Designing a Helical Minibinder for a Phytocyanin Domain

A protein surface that mixes exposed hydrocarbon with charged groups poses a chemical problem. Covering the nonpolar parts is favorable, but it strips water from their polar neighbors, which then need new partners. The site considered here, on a phytocyanin domain-containing protein from the Heliantheae alliance, was of this kind, with aromatic, aliphatic and acidic residues spread over loops and a short stretch of helix. All structures and outcomes described were computed predictions, and none was tested by experiment.

The target sequence was: MAPFNLKMVVSIAMVASMVFGSSAIQHTVGDASGWVIPDNPNLYADWTSNKIFTVGDSLVFNFPNGTHDVTKVSKDDYVHCHVSNRGSTVRSSPAIFNLNRPGSHFYICSVEGHCAFHQKLAIHVVGG

The starting binder, 87 residues long, was: SFVKAVKEARALAKKNFKKYPEKELKRVGKERLKDMKKYVKDWEKSKLKAGGGKLSKEERKELREARKQTREFVRDIREEIKKQRAQ

Predicted structure:
């Protein structure tokens, strides 16, 4: 009986990765600008304007550790820059959020003043 | 803190001033100034509501400092425009 073929194992893993990973996109929030207080208040709105977010995708927020955070919030908290539940705050970078449900999702930086200066993101996720 | 956030917003905008020709500098500067003024006003309203219509001594001091930052930012914009025109 021939030994287990490494080429076949690599091929199976590659196909499995394509099935699970090829339809899923990691969106780097703000691209090269990363997660910051933007000097252009429309930075994140513009970033979303030509993208489609699908269930199974993820968001990646890059920032120097200790400078920002990412807090997933309700629409009301997004609008008013409040944090009702700090349990959803991710303080380490990269901060990665999986998009597991369709609909509107909102993220802010909870550091004092940062959301008020437009460090905030609103996306719409379509069903898979 | 409140004052730290206002100072940070000013400093970030000022750091990027020379990226912008005069017309865009006026636009970006005006937008940041509007945001700074709104942030300070909203903070004041929130503190007045929480304090039964009065600010504490410390809150009044913070408000004065934040307003000072806003006025100084207007000067930052004017100084950069003046510098660009002198070239």
């Amino acid at each position: 009986m021939a030994p287990f073929n490494l080429k076949m194992v690599v091929s199976i893993a590659m196909v499995a990765s394509m099935v699970f990973g090829s339809s899923a996109i990691q969106h780097t929030v703000g691209d090269a600008s990363g997660w910051v207080i933007p000097d252009n208040p429309n930075l994140y709105a513009d970033w979303t304007s030509n993208k489609i977010f699908t269930v199974g995708d993820s968001l990646v927020f890059n920032f120097p550790n200790g400078t920002h955070d990412v807090t997933k919030v309700s629409k009301d908290d997004y609008v008013h820059c409040h944090v009702s539940n700090r349990g959803s705050t991710v303080r380490s970078s990269p901060a990665i959020f999986n998009l597991n449900r369709p609909g509107s999702h909102f993220y802010i930086c909870s550091v004092e003043g940062h959301c008020a200066f437009h460090q905030k993101l609103a996306i719409h996720v379509v069903g898979g | 803190s409140f004052v730290k956030a206002v100072k940070e917003a000013r400093a970030l905008a000022k750091k990027n001033f020379k990226k912008y020709p005069e017309k865009e500098l006026k636009r970006v500067g005006k937008e940041r100034l509007k945001d700074m003024k709104k942030y300070v006003k909203d903070w004041e309203k929130s503190k007045l509501k929480a304090g039964g219509g009065k600010l504490s001594k410390e809150e009044r001091k913070e408000l004065r400092e934040a307003r000072k930052q806003t006025r100084e930012f207007v000067r930052d914009i004017r100084e950069e425009i003046k510098k660009q025109r002198a070239q």

In the starting model, binder helices 1 and 2 met around target F117, which touched binder A9, R32, D35, M36 and Y39. Binder E8 and L12 lay against target I37, while binder N16, K19 and Y20 gathered around target D39. Below, target residues are always labeled as such, and all others belong to the binder. Each variant was made from, and compared with, the best design up to that point, called the parent sequence.

The first variant combined K19E and R32Y. K19 had formed a salt bridge with target D39, and R32 had hydrogen-bonded to the backbone of target P38 while resting on target F117. The pair was strongly disfavored by the calculation, and no reliable complex emerged. Removing two positive charges and adding a negative one beside an aspartate probably spoiled the electrostatic match, although the two effects could not be separated.

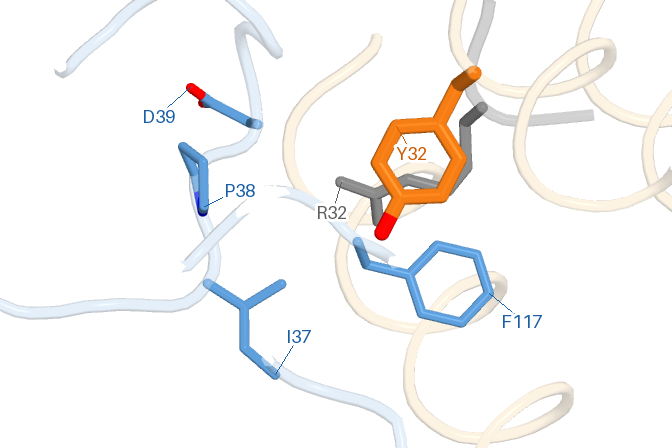
The R32Y change is shown near target I37, P38, D39 and F117, with the old side chain in gray, the new one in orange and target residues in blue. Dashes in these pictures mark polar contacts in a single prediction; some don't hold up in repeat predictions, and the text doesn't count them.

R32A changed only the arginine that reached target P38 and F117. Computed binding fell steeply, and the binder could not be placed with confidence. Since K19 was still present, the arginine appeared to matter in its own right, presumably because it offered reach, charge and hydrogen-bond donors that a methyl group lacks.

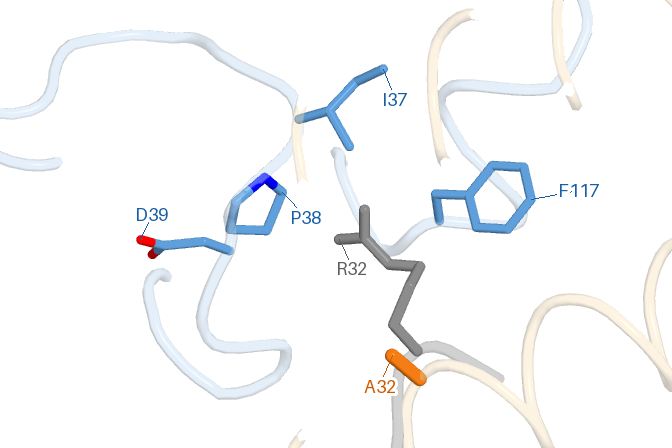
R32A is overlaid on the parent's pose, with target I37, P38, D39 and F117.

The next changes were A9K and T70I. A9 had rested on target F117, whereas T70, in helix 3, had no lasting contact with the target. This variant was much more likely to bind, by the model, and became the parent sequence. K9 still touched target F117 and also hydrogen-bonded to the backbone of target P38 and D39. R32 exchanged its earlier contacts for ones with target D39, and K19 lost its salt bridge. Lysine seemed suited to the position because its hydrocarbon stem can lie along a ring while its amino group reaches backbone carbonyls. I70 made no lasting contact, so A9K was the likelier cause, but it was not tested alone.

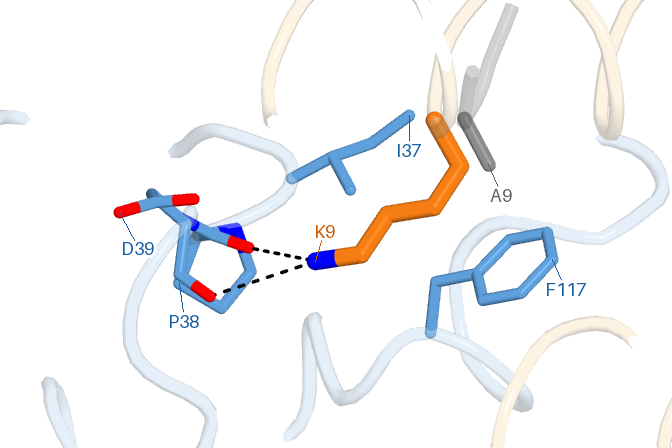
A9K is shown with target I37, P38, D39 and F117.

A5L and V6I enlarged two neighbors in helix 1. A5 had only grazed target E112, G113 and F117, and V6 had grazed the same phenylalanine. Together the changes were predicted to be highly deleterious. Both new side chains settled against target F117, and L5 also against target G113, but hydrogen bonds from E8 to target H114 and from K9 to target D39 disappeared, as did the contact of L12 with target I37. The added bulk may have shifted the helix along the site.

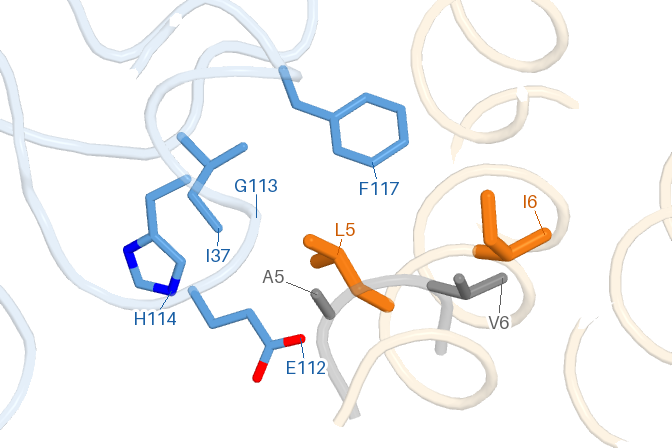
A5L and V6I appear beside target I37, E112, G113, H114 and F117.

E31R reversed the charge of a helix 2 residue that lay against target P41. The change was expected to hurt considerably. R31 found no steady partner, and D35 lost its hydrogen bond to target H118. The glutamate may have helped to position this part of a helix already rich in basic residues.

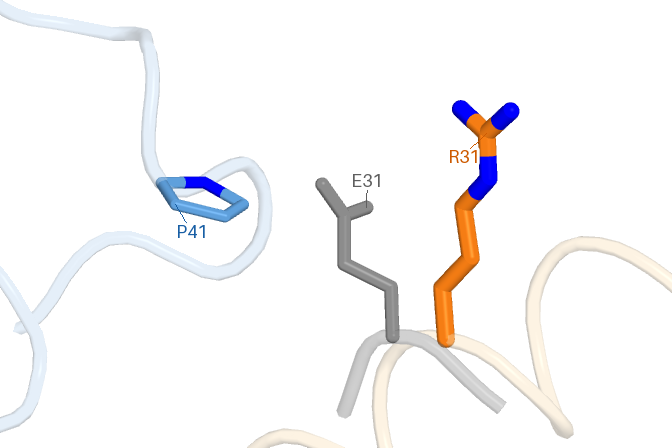
E31R is shown with target P41.

K9E replaced the lysine that linked target F117 to the backbone of target P38 and D39. The calculation strongly disfavored it and gave no dependable arrangement of the two proteins. A carboxylate cannot donate hydrogen bonds to carbonyls and would probably be repelled by target D39.

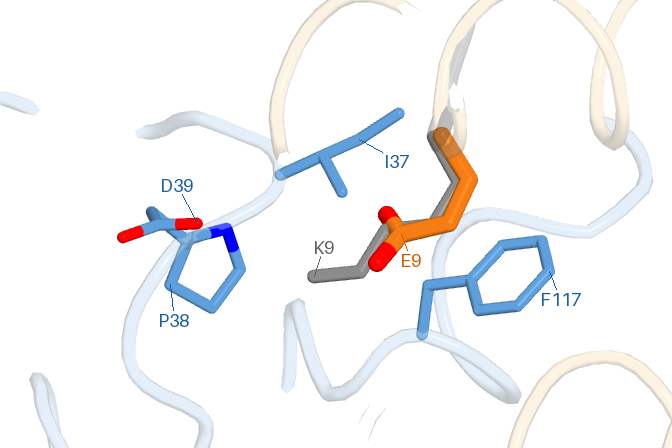
K9E is overlaid on the parent's pose, with target I37, P38, D39 and F117.

In N16H, an asparagine that sat against target D39 became histidine. The variant was far less likely to bind, by the model, and its position on the target was uncertain. The ring may have been too large for a space that accepted a small amide.

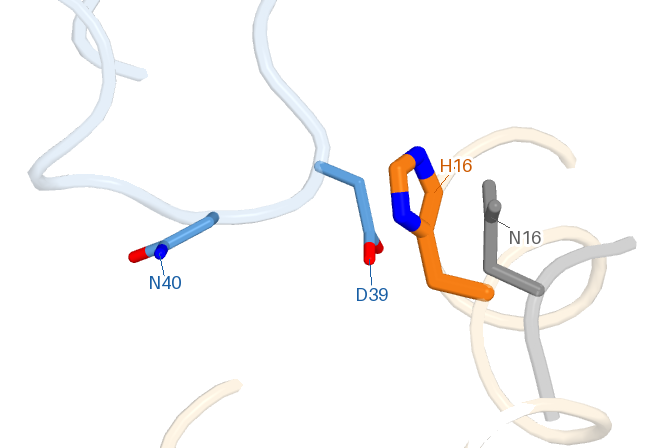
N16H is placed on the parent's pose beside target D39 and N40.

Y20K altered a loop residue that hydrogen-bonded to target D39. Computed binding went down sharply. K20 only brushed the aspartate, and hydrogen bonds from K9 to target D39 and from Y39 to target E112 were lost. An opposite charge nearby was apparently not enough, perhaps because flexible lysine held its place less well than tyrosine.

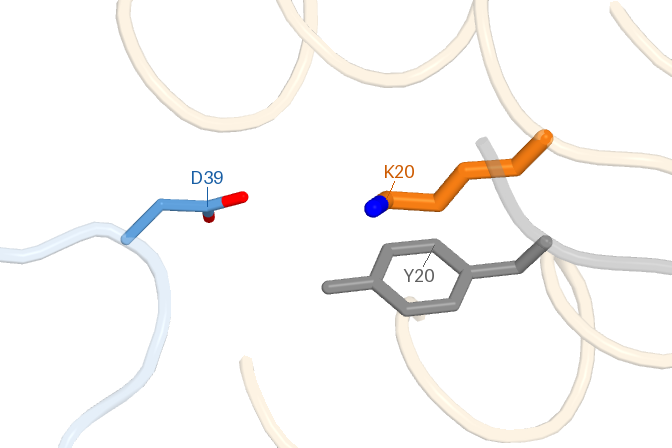
Y20K is shown with target D39.

E31I put a branched hydrocarbon in place of the glutamate next to target P41. It was predicted to be severely deleterious, and no trustworthy complex was obtained. With both a basic and a nonpolar replacement disfavored, the acidic group itself seemed useful, although its contact with proline did not explain why.

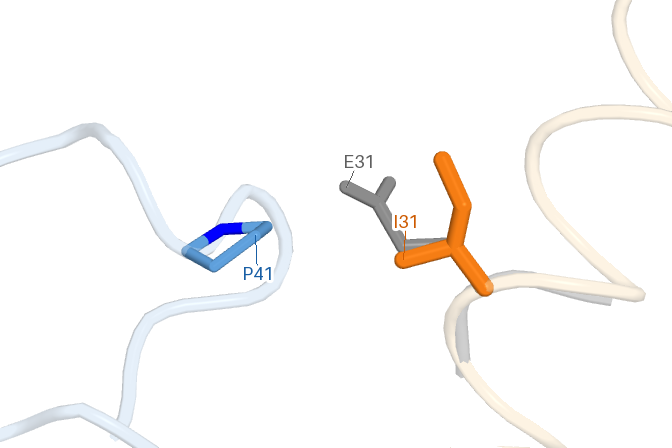
E31I is overlaid on the parent's pose near target P41.

A13I was combined with R32M. A13 had been at the margin of target D39, while R32 held that residue through a salt bridge and a backbone hydrogen bond. The combination was expected to hurt greatly, and the model could not settle on a binding mode. Methionine retains much of arginine's length without its charge, so the result agreed with a need for the polar tip, though crowding by I13 could also have contributed.

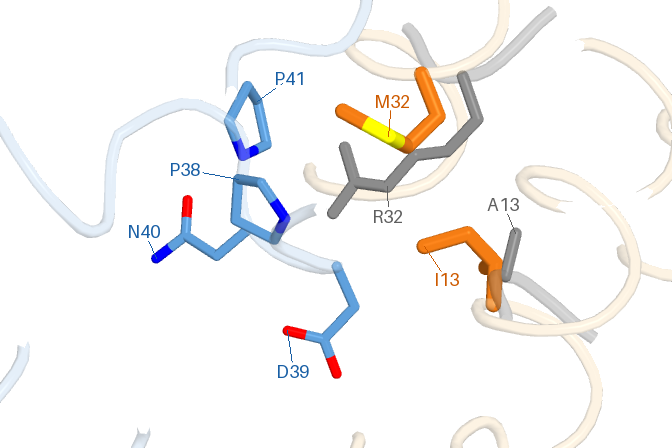
R32M and A13I appear with target P38, D39, N40 and P41.

Another variant carried Y20R and W43H. Y20 had its hydrogen bond to target D39, and W43 made only glancing contact with target E112. Computed binding went down. R20 formed a salt bridge with target D39, H43 remained marginal, and Y39 lost its hydrogen bond to target E112. The decline was smaller than with Y20K, possibly because arginine did engage the aspartate, but the second change clouded the comparison.

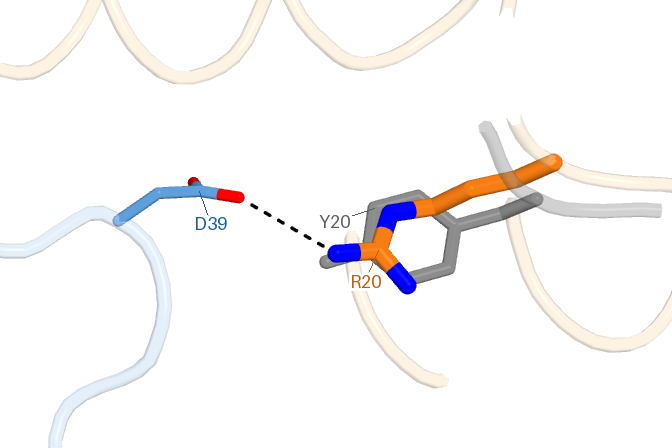
Y20R is shown with target D39.

L12Y introduced an aromatic ring where leucine had lain against target I37 and D39. By the model, binding became much less likely. No reliable structure was available to inspect, but the long, rigid tyrosine plausibly did not fit between the helix and the target loop.

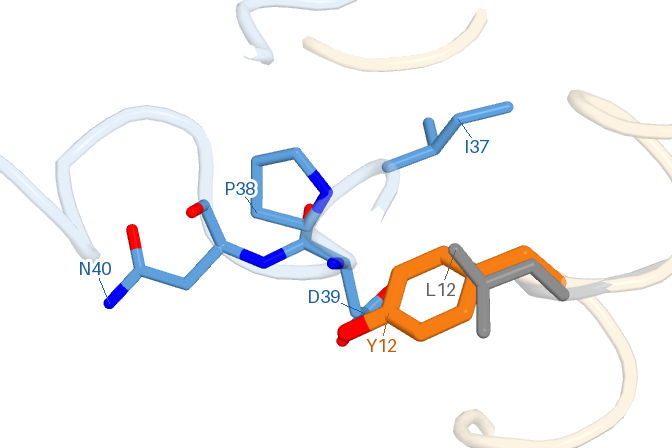
L12Y is placed on the parent's pose, with target I37, P38, D39 and N40.

Y39I replaced a tyrosine that hydrogen-bonded to target E112 and covered target G113, A116 and F117. The change was predicted to be beneficial and joined A9K and T70I in the parent sequence. I39 kept the contacts with target A116 and F117. The backbone of F2 now hydrogen-bonded to target E112, and A5 closed onto target F117. In exchange, E8 and Y20 lost their hydrogen bonds to target H114 and D39, respectively, and L12 left target I37. The smaller side chain may have let the start of helix 1 approach the target, a gain that apparently outweighed those losses.

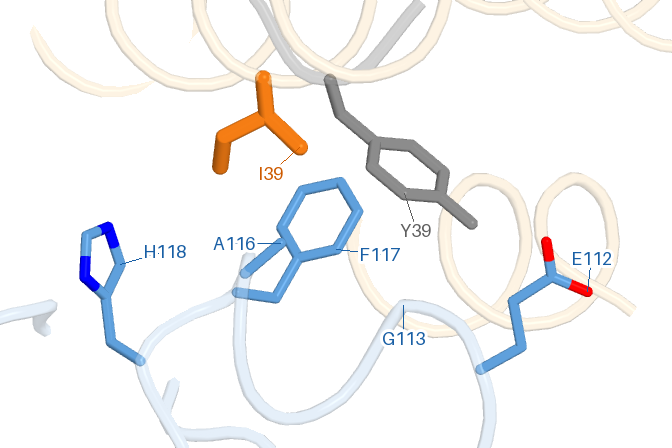
Y39I is shown among target E112, G113, A116, F117 and H118.

D35A removed a carboxylate that touched and hydrogen-bonded to target H118. This was heavily disfavored by the calculation. A35 had no persistent contact, M36 came away from target F117, and F2 lost its hydrogen bond to target E112. The pairing of aspartate with histidine probably helped to hold helix 2 in register.

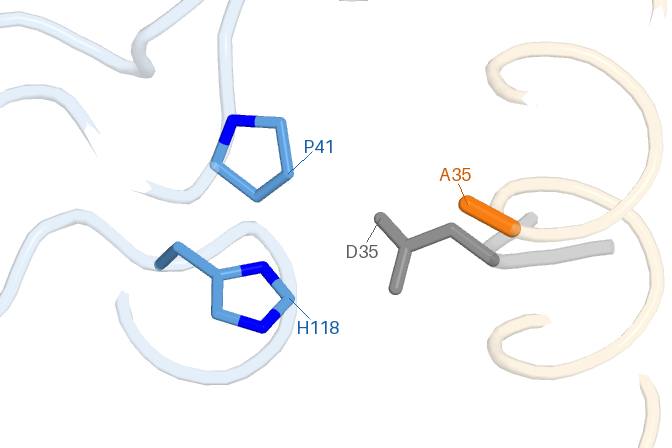
D35A appears with target P41 and H118.

R32V and I39M changed the arginine paired with target D39 and the isoleucine resting on target A116 and F117. A large drop in computed binding followed, with no well-defined complex. Loss of the arginine would have been explanation enough, given R32A, so little could be concluded about methionine.

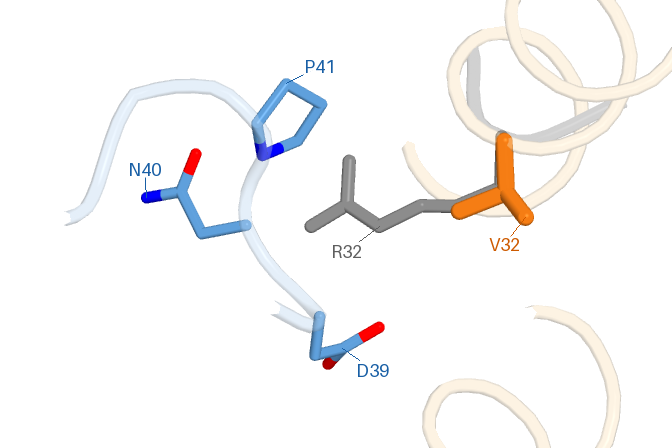
R32V is overlaid on the parent's pose, with target D39, N40 and P41.

I39M was also paired with A5W. A5 now fitted against target G113 and F117, and I39 against target A116 and F117. The variant was predicted to be strongly deleterious and could not be positioned reliably. Tryptophan probably overfilled the space occupied by alanine, although a contribution from M39 could not be excluded.

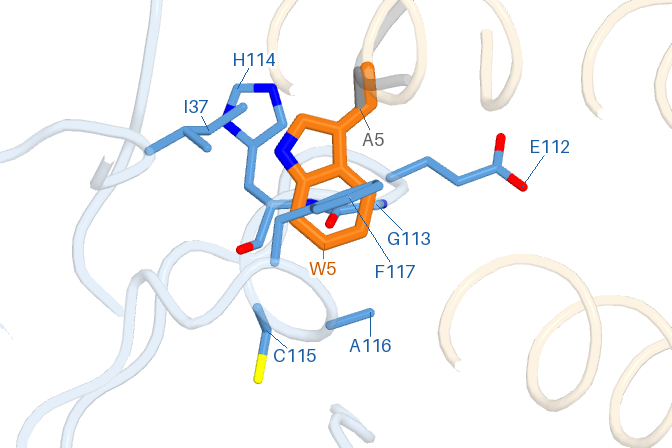
A5W is placed on the parent's pose beside target I37 and the target segment from E112 to F117.

L12I exchanged leucine, which by then touched only target D39, for its isomer. The calculation favored the change, and it was kept in the parent sequence. I12 contacted both target I37 and D39, and E8 also came to rest on target I37. Moving the branch closer to the backbone seemed to improve the fit without adding the volume that tyrosine had.

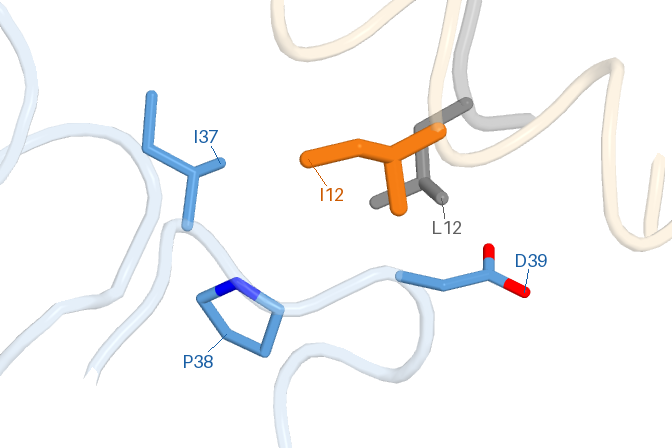
L12I is shown with target I37, P38 and D39.

A5T and D35S placed hydroxyl groups at two sites, where A5 had touched target G113 and F117 and D35 had hydrogen-bonded to target H118. The pair was expected to hurt. T5 kept the contacts of alanine, reached target H114 and hydrogen-bonded to the backbone of target E112. S35, however, scarcely reached target H118, while K9 lost contact with target I37 and R32 with target P41. The loss at position 35 may have outweighed any gain at position 5, in keeping with D35A, but neither change was isolated.

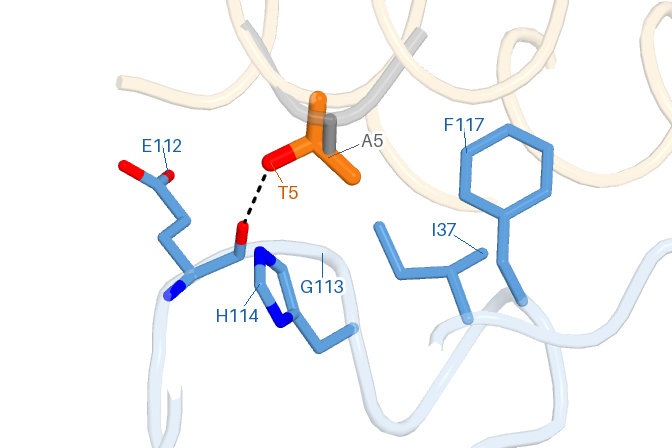
A5T appears with target I37, E112, G113, H114 and F117.

The best design overall carried A9K, L12I, Y39I and T70I. It was strongly favored over the starting binder by the calculation, and its interface was predicted with confidence.

Its sequence was: SFVKAVKEKRAIAKKNFKKYPEKELKRVGKERLKDMKKIVKDWEKSKLKAGGGKLSKEERKELREARKQIREFVRDIREEIKKQRAQ

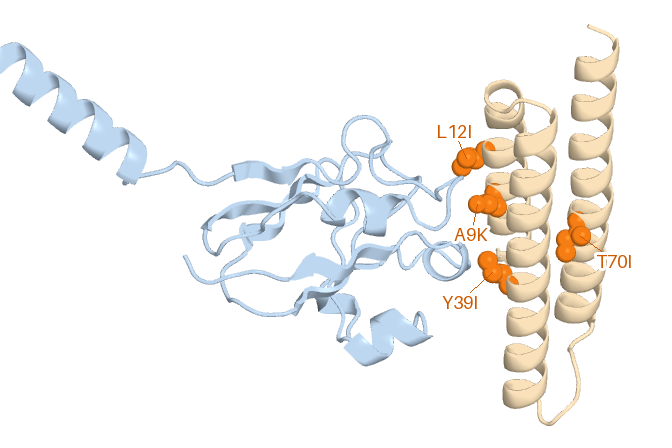
The whole final complex is shown with the target in pale blue, the binder in pale orange and the side chains that differ from the start as orange spheres.

Taken together, the predictions favored a binder that surrounded target F117 with modestly sized nonpolar groups, supplied by A5, V6, M36, I39 and the stem of K9. Isoleucine was preferred to tyrosine at binder position 39, and to leucine at position 12 beside target I37. Around target D39, the model favored hydrogen-bond donors, namely the long, basic K9 and R32 and the small amide of N16. An aspartate at position 35 served target H118, and the backbone of F2 served target E112.

The predictions argued against removing R32 or D35, placing an acid at position 9, or introducing the rings tried at positions 12 and 16. Larger residues at position 5 were also disfavored, though always in company with another change. E31 and Y20 were best retained in the variants tested, even though neither was among the final contacts. Positive charge was thus favored only at particular positions, where the side chain could also reach the backbone of the target's acidic loop.